# Side-chain replacements in a minibinder against phosphoglycerate mutase

The target was 2,3-bisphosphoglycerate-dependent phosphoglycerate mutase from Thermaceae, and the binder was a 63-residue miniprotein. All structures and binding effects here were computed, not measured in a laboratory.

Target sequence: MPADPVQIWWIRHGESDSNAGARTASAAAPVLTERGWQQARALLQAVDRAPDLVVTSPFIRTQQSAQPLLQRFPGVRKEEWPIQEFTELSFANRNHTSGLERLPLLEEYWSRLDPDYLDGEGAETFRNLMARVEETVGRMRRLEGFTLLFGHGLFMRALLWWLLAQPERIDGAAMRRYALFHEALWIPNAAIVRMQLVEGRLFWSSPDVSHLAQIPPAPVNDAEA

Starting design: MKLFDFDSEEEFQYAASILTALLDGEAETEEEARELFEKMLENTGTALPPEAFEYVVKKKFKD

Modelled complex:
Amino acid sequence: MPADPVQIWWIRHGESDSNAGARTASAAAPVLTERGWQQARALLQAVDRAPDLVVTSPFIRTQQSAQPLLQRFPGVRKEEWPIQEFTELSFANRNHTSGLERLPLLEEYWSRLDPDYLDGEGAETFRNLMARVEETVGRMRRLEGFTLLFGHGLFMRALLWWLLAQPERIDGAAMRRYALFHEALWIPNAAIVRMQLVEGRLFWSSPDVSHLAQIPPAPVNDAEA
Amino acid sequence: MKLFDFDSEEEFQYAASILTALLDGEAETEEEARELFEKMLENTGTALPPEAFEYVVKKKFKD
Repeated sequence: MPADPVQIWWIRHGESDSNAGARTASAAAPVLTERGWQQARALLQAVDRAPDLVVTSPFIRTQQSAQPLLQRFPGVRKEEWPIQEFTELSFANRNHTSGLERLPLLEEYWSRLDPDYLDGEGAETFRNLMARVEETVGRMRRLEGFTLLFGHGLFMRALLWWLLAQPERIDGAAMRRYALFHEALWIPNAAIVRMQLVEGRLFWSSPDVSHLAQIPPAPVNDAEA
Repeated sequence: MKLFDFDSEEEFQYAASILTALLDGEAETEEEARELFEKMLENTGTALPPEAFEYVVKKKFKD
């Protein structure tokens, strides 16, 4: 008889230079800012016992975000899962752009409502995103003990949406419904979403940011942002 | 086990926000909303609170 529920904590990576407005060469390139490192270190206030497993994505900002915990618990088992952020746009013809500069292209991408559209080299389709989400839920259902998953904002919201909406088909209508859902829900950098797996069912919490209370807020460009 | 503390106004409103966002995209009638929630309870490992669901349904589909 299992004594305790499986604990799965999703953690969005700390603030990256791309989140702070810097230009980036690729979807994988952004690294933590100094504030992002402060956030990663603050996770030690929330995680007060050794996890059985730490999972990161292939993108360095999740690996950096995990680093203070891995140093605190040096024997912990570590894995890399394909839980990286959704990459709508290819960077092959637009390296060194900022998020703001890419915004019109993202608006065009999402207006297509085509789950099979591939923007180019290094991008992925919406259908591929959902396939990664489904595989990730399958892996999560096989976890035991206490696991930390360092992930990304759009991916984490896509996972929640897939669990809740249970789309029968990944078509343009599903894509539009996900877009509406993810705009309504925000997961801050370094926030913790705690999940439990009990008898095959996943339970989860609101994003917890209490460990971040003593970190100064990011500079606001102006009040309208 | 308690993943949402329904004595906490913040947790209740967060659950209600999730359900509102979901139902706005997924359901046009109260019947559709209840079918979705039943599927959430039966087929997925999802446990949003019934109390938040009833609150959202009441607000969205005037009784």

Residues numbered above 100 belong to the target, and all others to the binder. In the starting design, Leu3 and Phe4 lay against the target strand carrying Trp204. Along helix 1, Glu11 hydrogen-bonded to Ser206, Tyr14 met Pro207, Ile18 met Leu185, Leu22 covered Leu164 and Phe181, and Glu26 formed a salt bridge with Arg177. Met40 in helix 2 and Thr46 and Leu48 in the following loop also rested on Leu164.

Each variant was built from the working design, the best up to that point, and compared with it.

## 1. Phe4→Met + Ala21→Asn + Glu26→Leu

The predicted effect on affinity was strongly detrimental, and no reliable complex emerged. The variant removed an aromatic ring from Trp204 and the charged partner of Arg177, while putting a polar amide near Phe181. Any of these could have been responsible. The starting design was kept.

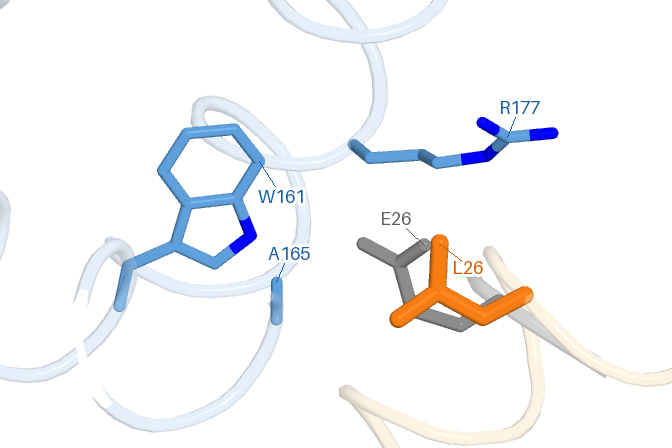
Glu26→Leu near Trp161, Ala165 and Arg177, with the old side chain gray, the new one orange and target residues blue. In every panel, a dashed line is a polar contact in that particular model; the discussion ignores those that don't recur across predictions.

## 2. Lys62→Tyr

Predicted outcome: essentially no change in affinity. Neither side chain at this helix 3 position made lasting contact with the target, so the ring apparently had nothing to bind. Lys62 stayed.

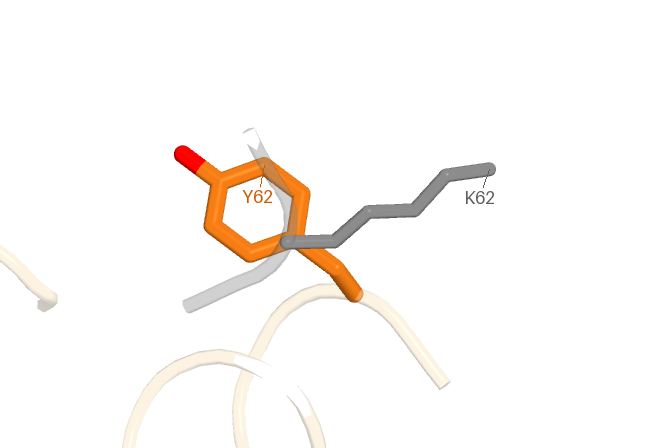
Lys62→Tyr, with no target residue near enough to draw.

## 3. Glu11→Asp + Gly25→Ala + Thr44→Ala

The affinity prediction moved up. Asp11 preserved the hydrogen bond to Ser206 with a shorter side chain. Ala25 rested against Arg177 and Leu180, where glycine had only grazed Arg177. Ala44 stayed on Leu163 and added a main-chain hydrogen bond with Leu202. A closer fit at either alanine may have helped, though their contributions were not separated. This became the working design.

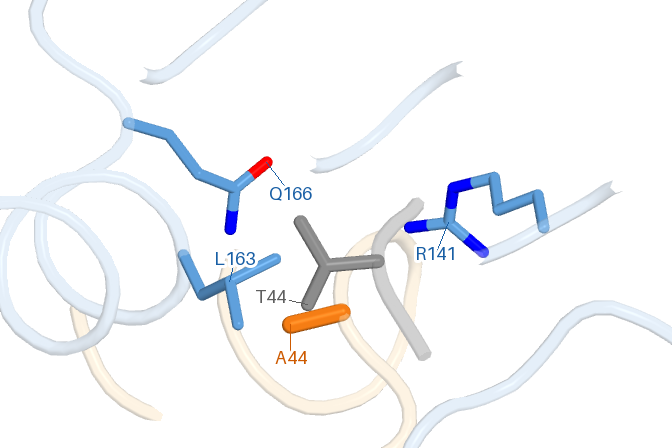
Thr44→Ala with target Arg141, Leu163 and Gln166.

## 4. Leu22→Phe + Asp24→Glu + Met40→Leu

With these replacements, predicted binding went up. Phe22 retained leucine's contacts with Leu164, Ala165 and Phe181 and also reached Trp161, plausibly filling this hydrophobic patch more completely. Glu24 came within light reach of Leu180, and Leu40 took over methionine's place on Leu164.

Nearby, Asn43 gained hydrogen bonds with Leu164 and Gln166, while those from Lys39 to Gln166 and Glu26 to Trp161 disappeared. All three replacements were carried forward.

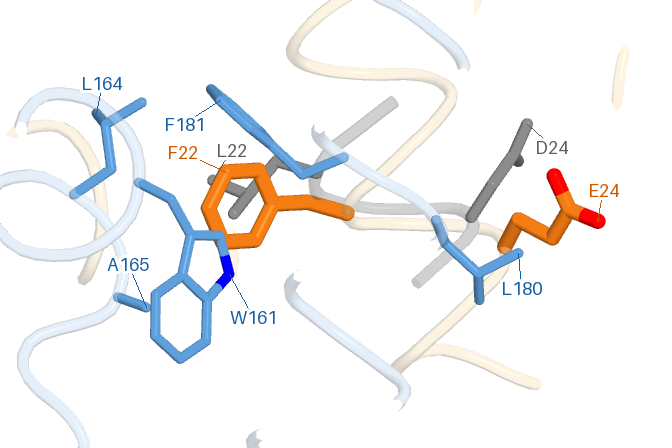
Leu22→Phe and Asp24→Glu with target Trp161, Leu164, Ala165, Leu180 and Phe181.

## 5. Glu42→Ser + Ala47→Phe

This pair boosted predicted affinity. Ser42, in helix 2, lost the backbone hydrogen bond to Arg201, while Phe47 brushed Trp204 from a loop position that had been out of contact. Thr46 traded its hydrogen bond to Trp204 for packing on Leu164. These small shifts did not clearly explain the gain. Both replacements were kept.

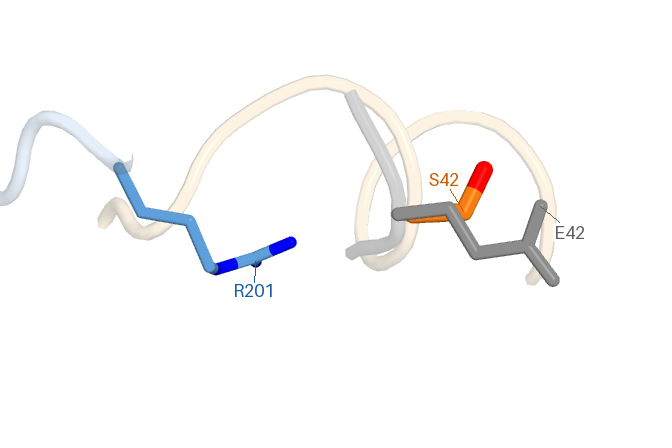
Glu42→Ser beside target Arg201.

## 6. Glu10→Ile + Ser17→Ala + Ala25→Gly

No appreciable effect on affinity was expected. In helix 1, Ile10 gained packing against Trp204 and Ser205, and Ala17 settled on Ala184. Gly25 exchanged packing on Arg177 for a backbone hydrogen bond, and Asp11 now bonded Ser206 through its backbone instead of its side chain. Gains and losses may have cancelled. The working design stood.

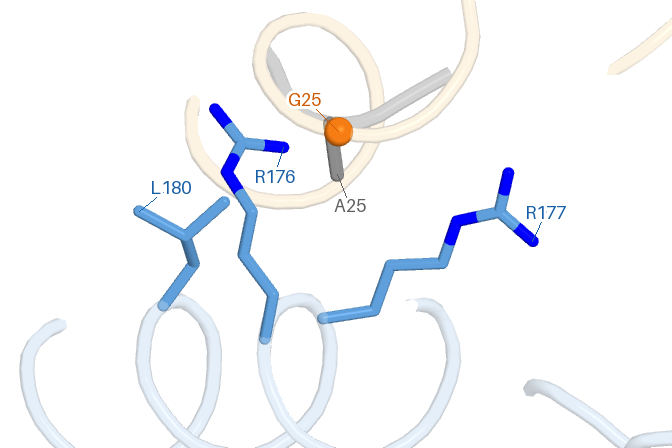
Ala25→Gly with target Arg176, Arg177 and Leu180.

## 7. Asp11→Glu + Lys39→Asn + Ser42→Ala

Predicted outcome: a large loss of affinity, with no dependable binding position. Lys39 and Ser42 had only skimmed Ala165 and Arg201, whereas Asp11 had hydrogen-bonded to Ser206. Lengthening that acid might have disturbed the bond, although glutamate had made it in the starting design. The variant was dropped.

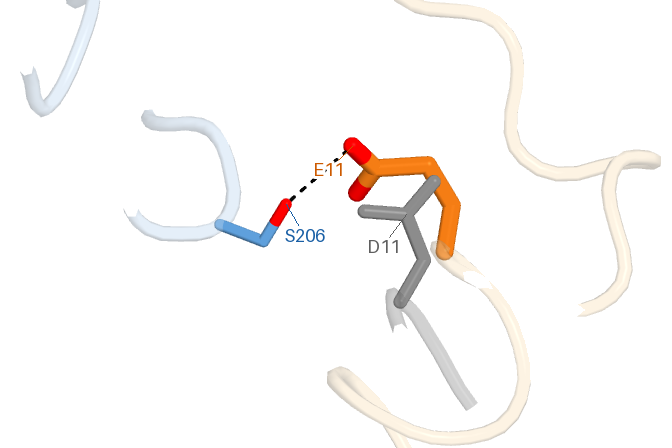
Asp11→Glu beside target Ser206.

## 8. Leu3→Lys + Glu10→Leu + Ser17→Asn

The affinity prediction stayed roughly flat. Lys3 loosened leucine's contact with Gln196, and Asn17 only grazed Ala184. Leu10 lay against Trp204 and Ser205, as isoleucine had. For a second time, added hydrophobic contact at position 10 came without net benefit, perhaps offset by the other changes. Nothing was adopted.

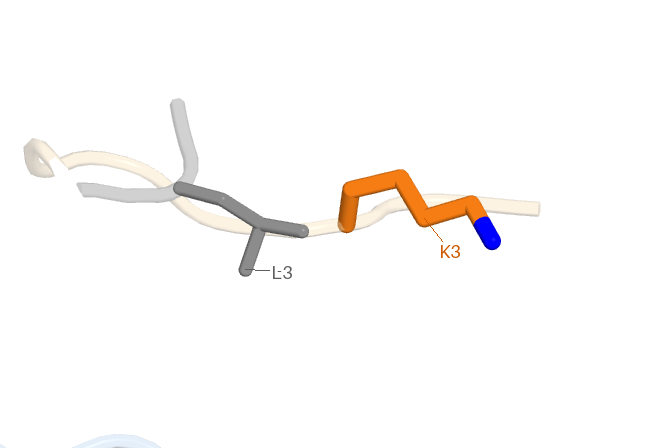
Leu3→Lys, with the old binder laid onto the new pose and no target residue close enough to show.

## 9. Asp11→Glu + Ala25→Gly

When these two were made together, predicted binding fell sharply, and the binder could not be placed reliably. Gly25 had been tolerated in variant 6, whereas Glu11 had now appeared in two large losses, suggesting that the shorter acid suited Ser206 in this background. The starting design had carried both residues, however, so the effect probably depended on context. Asp11 and Ala25 stayed.

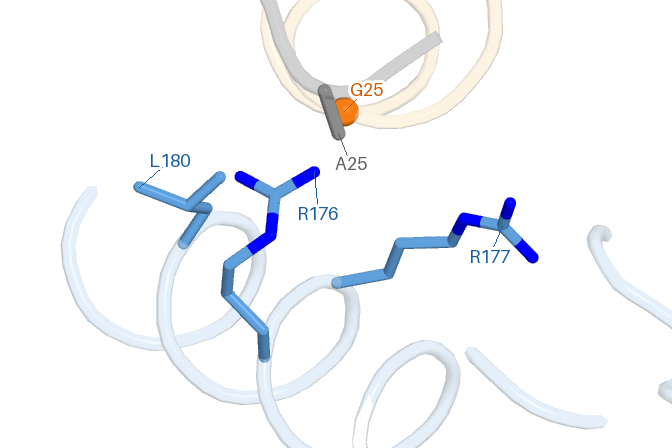
Ala25→Gly near target Arg176, Arg177 and Leu180.

## 10. Phe6→Thr

This single replacement raised predicted affinity. Phe6, in the N-terminal loop, had only grazed Ser205, and threonine made no lasting target contact. Elsewhere, Leu3 gained packing on Arg194 and Ser205, Gly45 formed a main-chain hydrogen bond with Trp204, and Thr46 left Leu164. Removing a bulky, little-used ring may have let both loops settle against the target strands. Thr6 joined the working design.

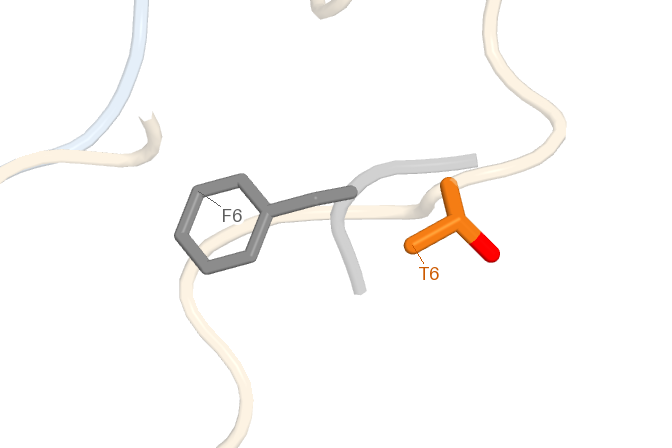
Phe6→Thr, with the old binder laid onto the new pose and no target residue within drawing range.

## 11. Glu26→Asn + Ser42→Val + Phe47→Val

The computed effect on affinity was heavily detrimental. Neutral Asn26 could hydrogen-bond to Arg177 but could not maintain the salt bridge. Val42 stayed at the fringe of Arg201, and Val47 lost the ring's light contact with Trp204. The hydrogen bonds from Tyr14 and Gly45 to Trp204 also vanished. Losing the charge pair was a plausible cause, though not an isolated one. The variant was set aside.

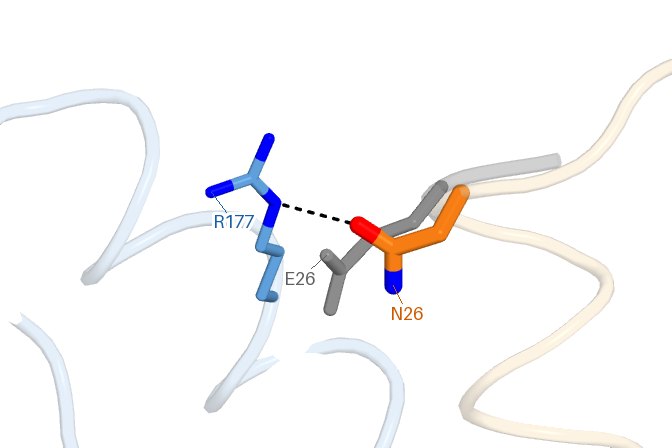
Glu26→Asn beside target Arg177.

## 12. Glu26→Arg + Asn43→Val + Ala44→His

Predicted outcome: a severe loss of affinity, without a credible docked structure. Arg26 put a positive charge where an acid had paired with Arg177. Valine lacked the amide with which Asn43 had bonded the Leu164 backbone. Histidine added bulk where the backbone of Ala44 had bonded Arg201. Repulsion, a lost bond and crowding were all possible causes. The working design was unchanged.

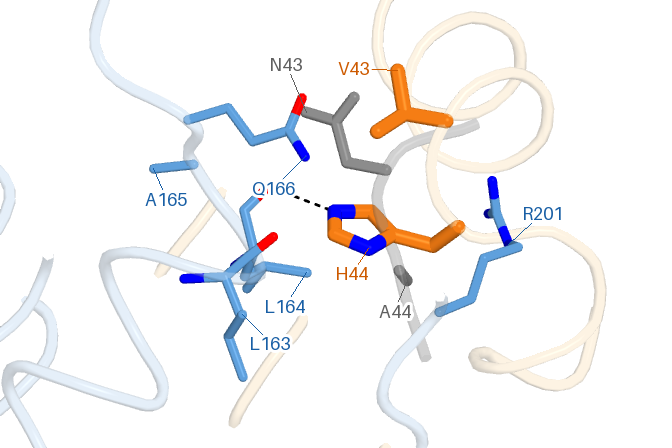
Asn43→Val and Ala44→His with target Leu163, Leu164, Ala165, Gln166 and Arg201.

## 13. Ile18→Val + Phe22→Asn

The affinity prediction went far down. The shorter Val18 kept Leu185 but lost Phe181. Asn22 gave up Trp161 and Ala165 and scarcely reached Leu164 and Phe181. Smaller side chains, one of them polar, probably left this hydrophobic surface poorly covered. Tyr14, Gly45 and Thr46 also lost their hydrogen bonds to Trp204. Ile18 and Phe22 were retained.

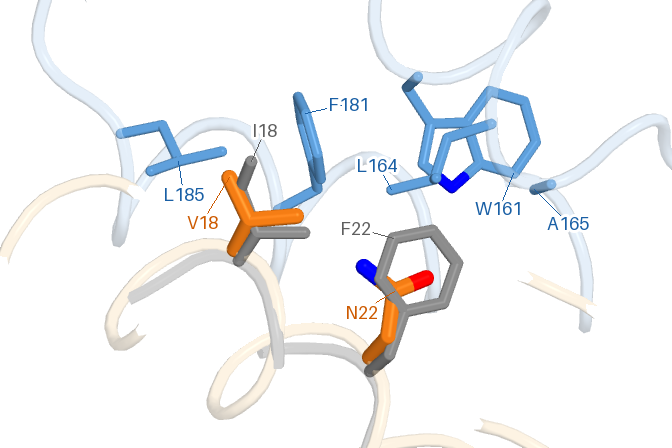
Ile18→Val and Phe22→Asn with target Trp161, Leu164, Ala165, Phe181 and Leu185.

## 14. Ala21→Val + Asn43→Leu + Thr46→Tyr

With this combination, binding was expected to go down steeply. Val21 pressed more fully on Leu180 and Phe181, and Tyr46 spanned Leu164 and Trp204. However, the hydrogen bonds from Asn43 and Thr46 to the backbones of Leu164 and Trp204 were gone, and Ile18 lost Phe181. The extra packing, and a new backbone bond from Leu43 to Arg201, apparently did not compensate. None of the three was kept.

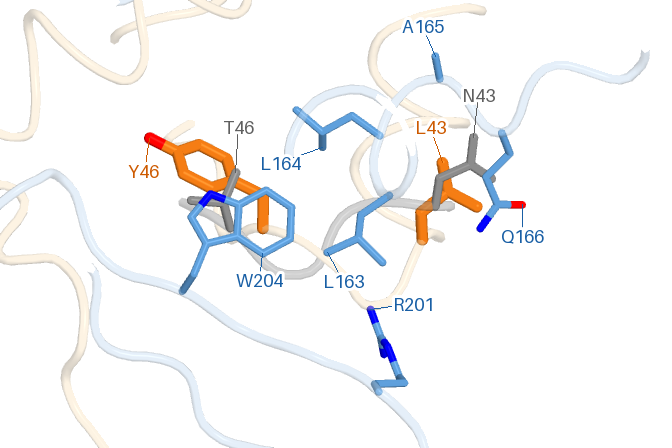
Asn43→Leu and Thr46→Tyr with target Leu163, Leu164, Ala165, Gln166, Arg201 and Trp204.

## 15. Glu10→Ile + Glu26→Asp + Pro49→Thr

These replacements improved predicted affinity. Asp26 preserved the packing and salt bridge with Arg177 despite its shorter reach. Ile10 only brushed Ser206, and loop position 49 stayed clear of the target. At the N-terminus, Phe4 gained Arg194 and Met195 while Leu3 left Arg194 and Ser205, and the backbone bond to Gln196 passed from Met1 to Leu3. The gain may have been indirect and could not be assigned to one replacement. All three were carried forward.

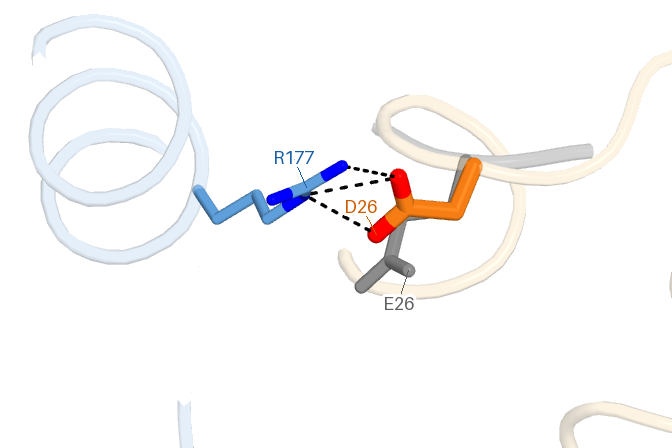
Glu26→Asp beside target Arg177.

## 16. Phe22→Lys + Phe47→Trp + Leu48→Phe

Predicted effect on affinity: strongly detrimental, with no trustworthy complex. Lys22 brought a charge to the hydrophobic patch around Trp161 and Phe181, a likely penalty. Phe47 by now lay along Trp204, Ser205 and Ser206, and Leu48 on Leu164, so larger side chains there might also have crowded the interface. The variant was discarded.

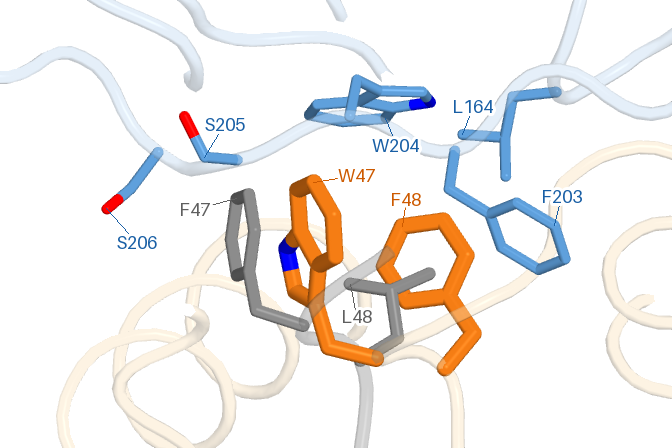
Phe47→Trp and Leu48→Phe with target Leu164, Phe203, Trp204, Ser205 and Ser206.

## The final design

Variant 15 was the best overall, with a confidently modelled interface and far better predicted binding than the starting design. It carried the replacements from variants 3, 4, 5, 10 and 15.

Final sequence: MKLFDTDSEIDFQYAASILTAFLEADAETEEEARELFEKLLSNAGTFLTPEAFEYVVKKKFKD

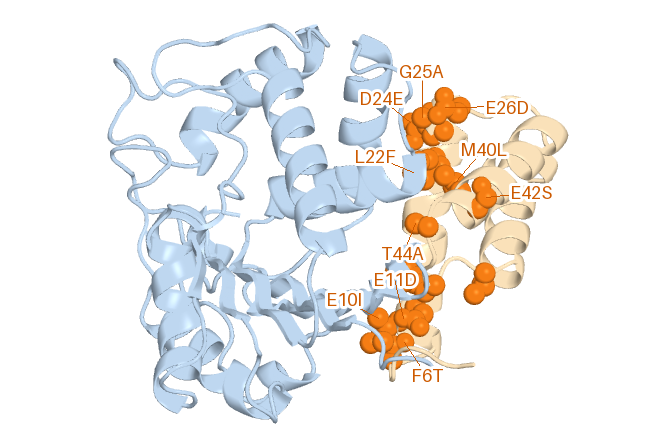
The whole final complex, target pale blue and binder pale orange, with side chains that differ from the start as orange spheres.

## What this target wants from a binder

The predictions favored hydrophobic cover over the target's helices: Phe22 on Trp161, Leu164, Ala165 and Phe181, Ile18 on Phe181 and Leu185, and Leu40 and Leu48 on Leu164. Along the strands, they favored designs with Phe4 and Phe47 against Trp204 and Ser205, and small residues at 44 and 45 making main-chain hydrogen bonds. Tyr14 both packed on Pro207 and bonded the Trp186 backbone.

The preferred polar partners were an acid at 26 for Arg177, Asp11 for Ser206, and Asn43 and Thr46 for the backbones of Leu164 and Trp204. At position 6, threonine outperformed phenylalanine in the only isolated gain.

The predictions argued against a polar or charged residue at 22, a neutral or positive one at 26, a return to glutamate at 11, and trading the hydrogen bonds at 43 and 46 for bulk. These warnings all came from combined replacements, so each is an inference about the individual position.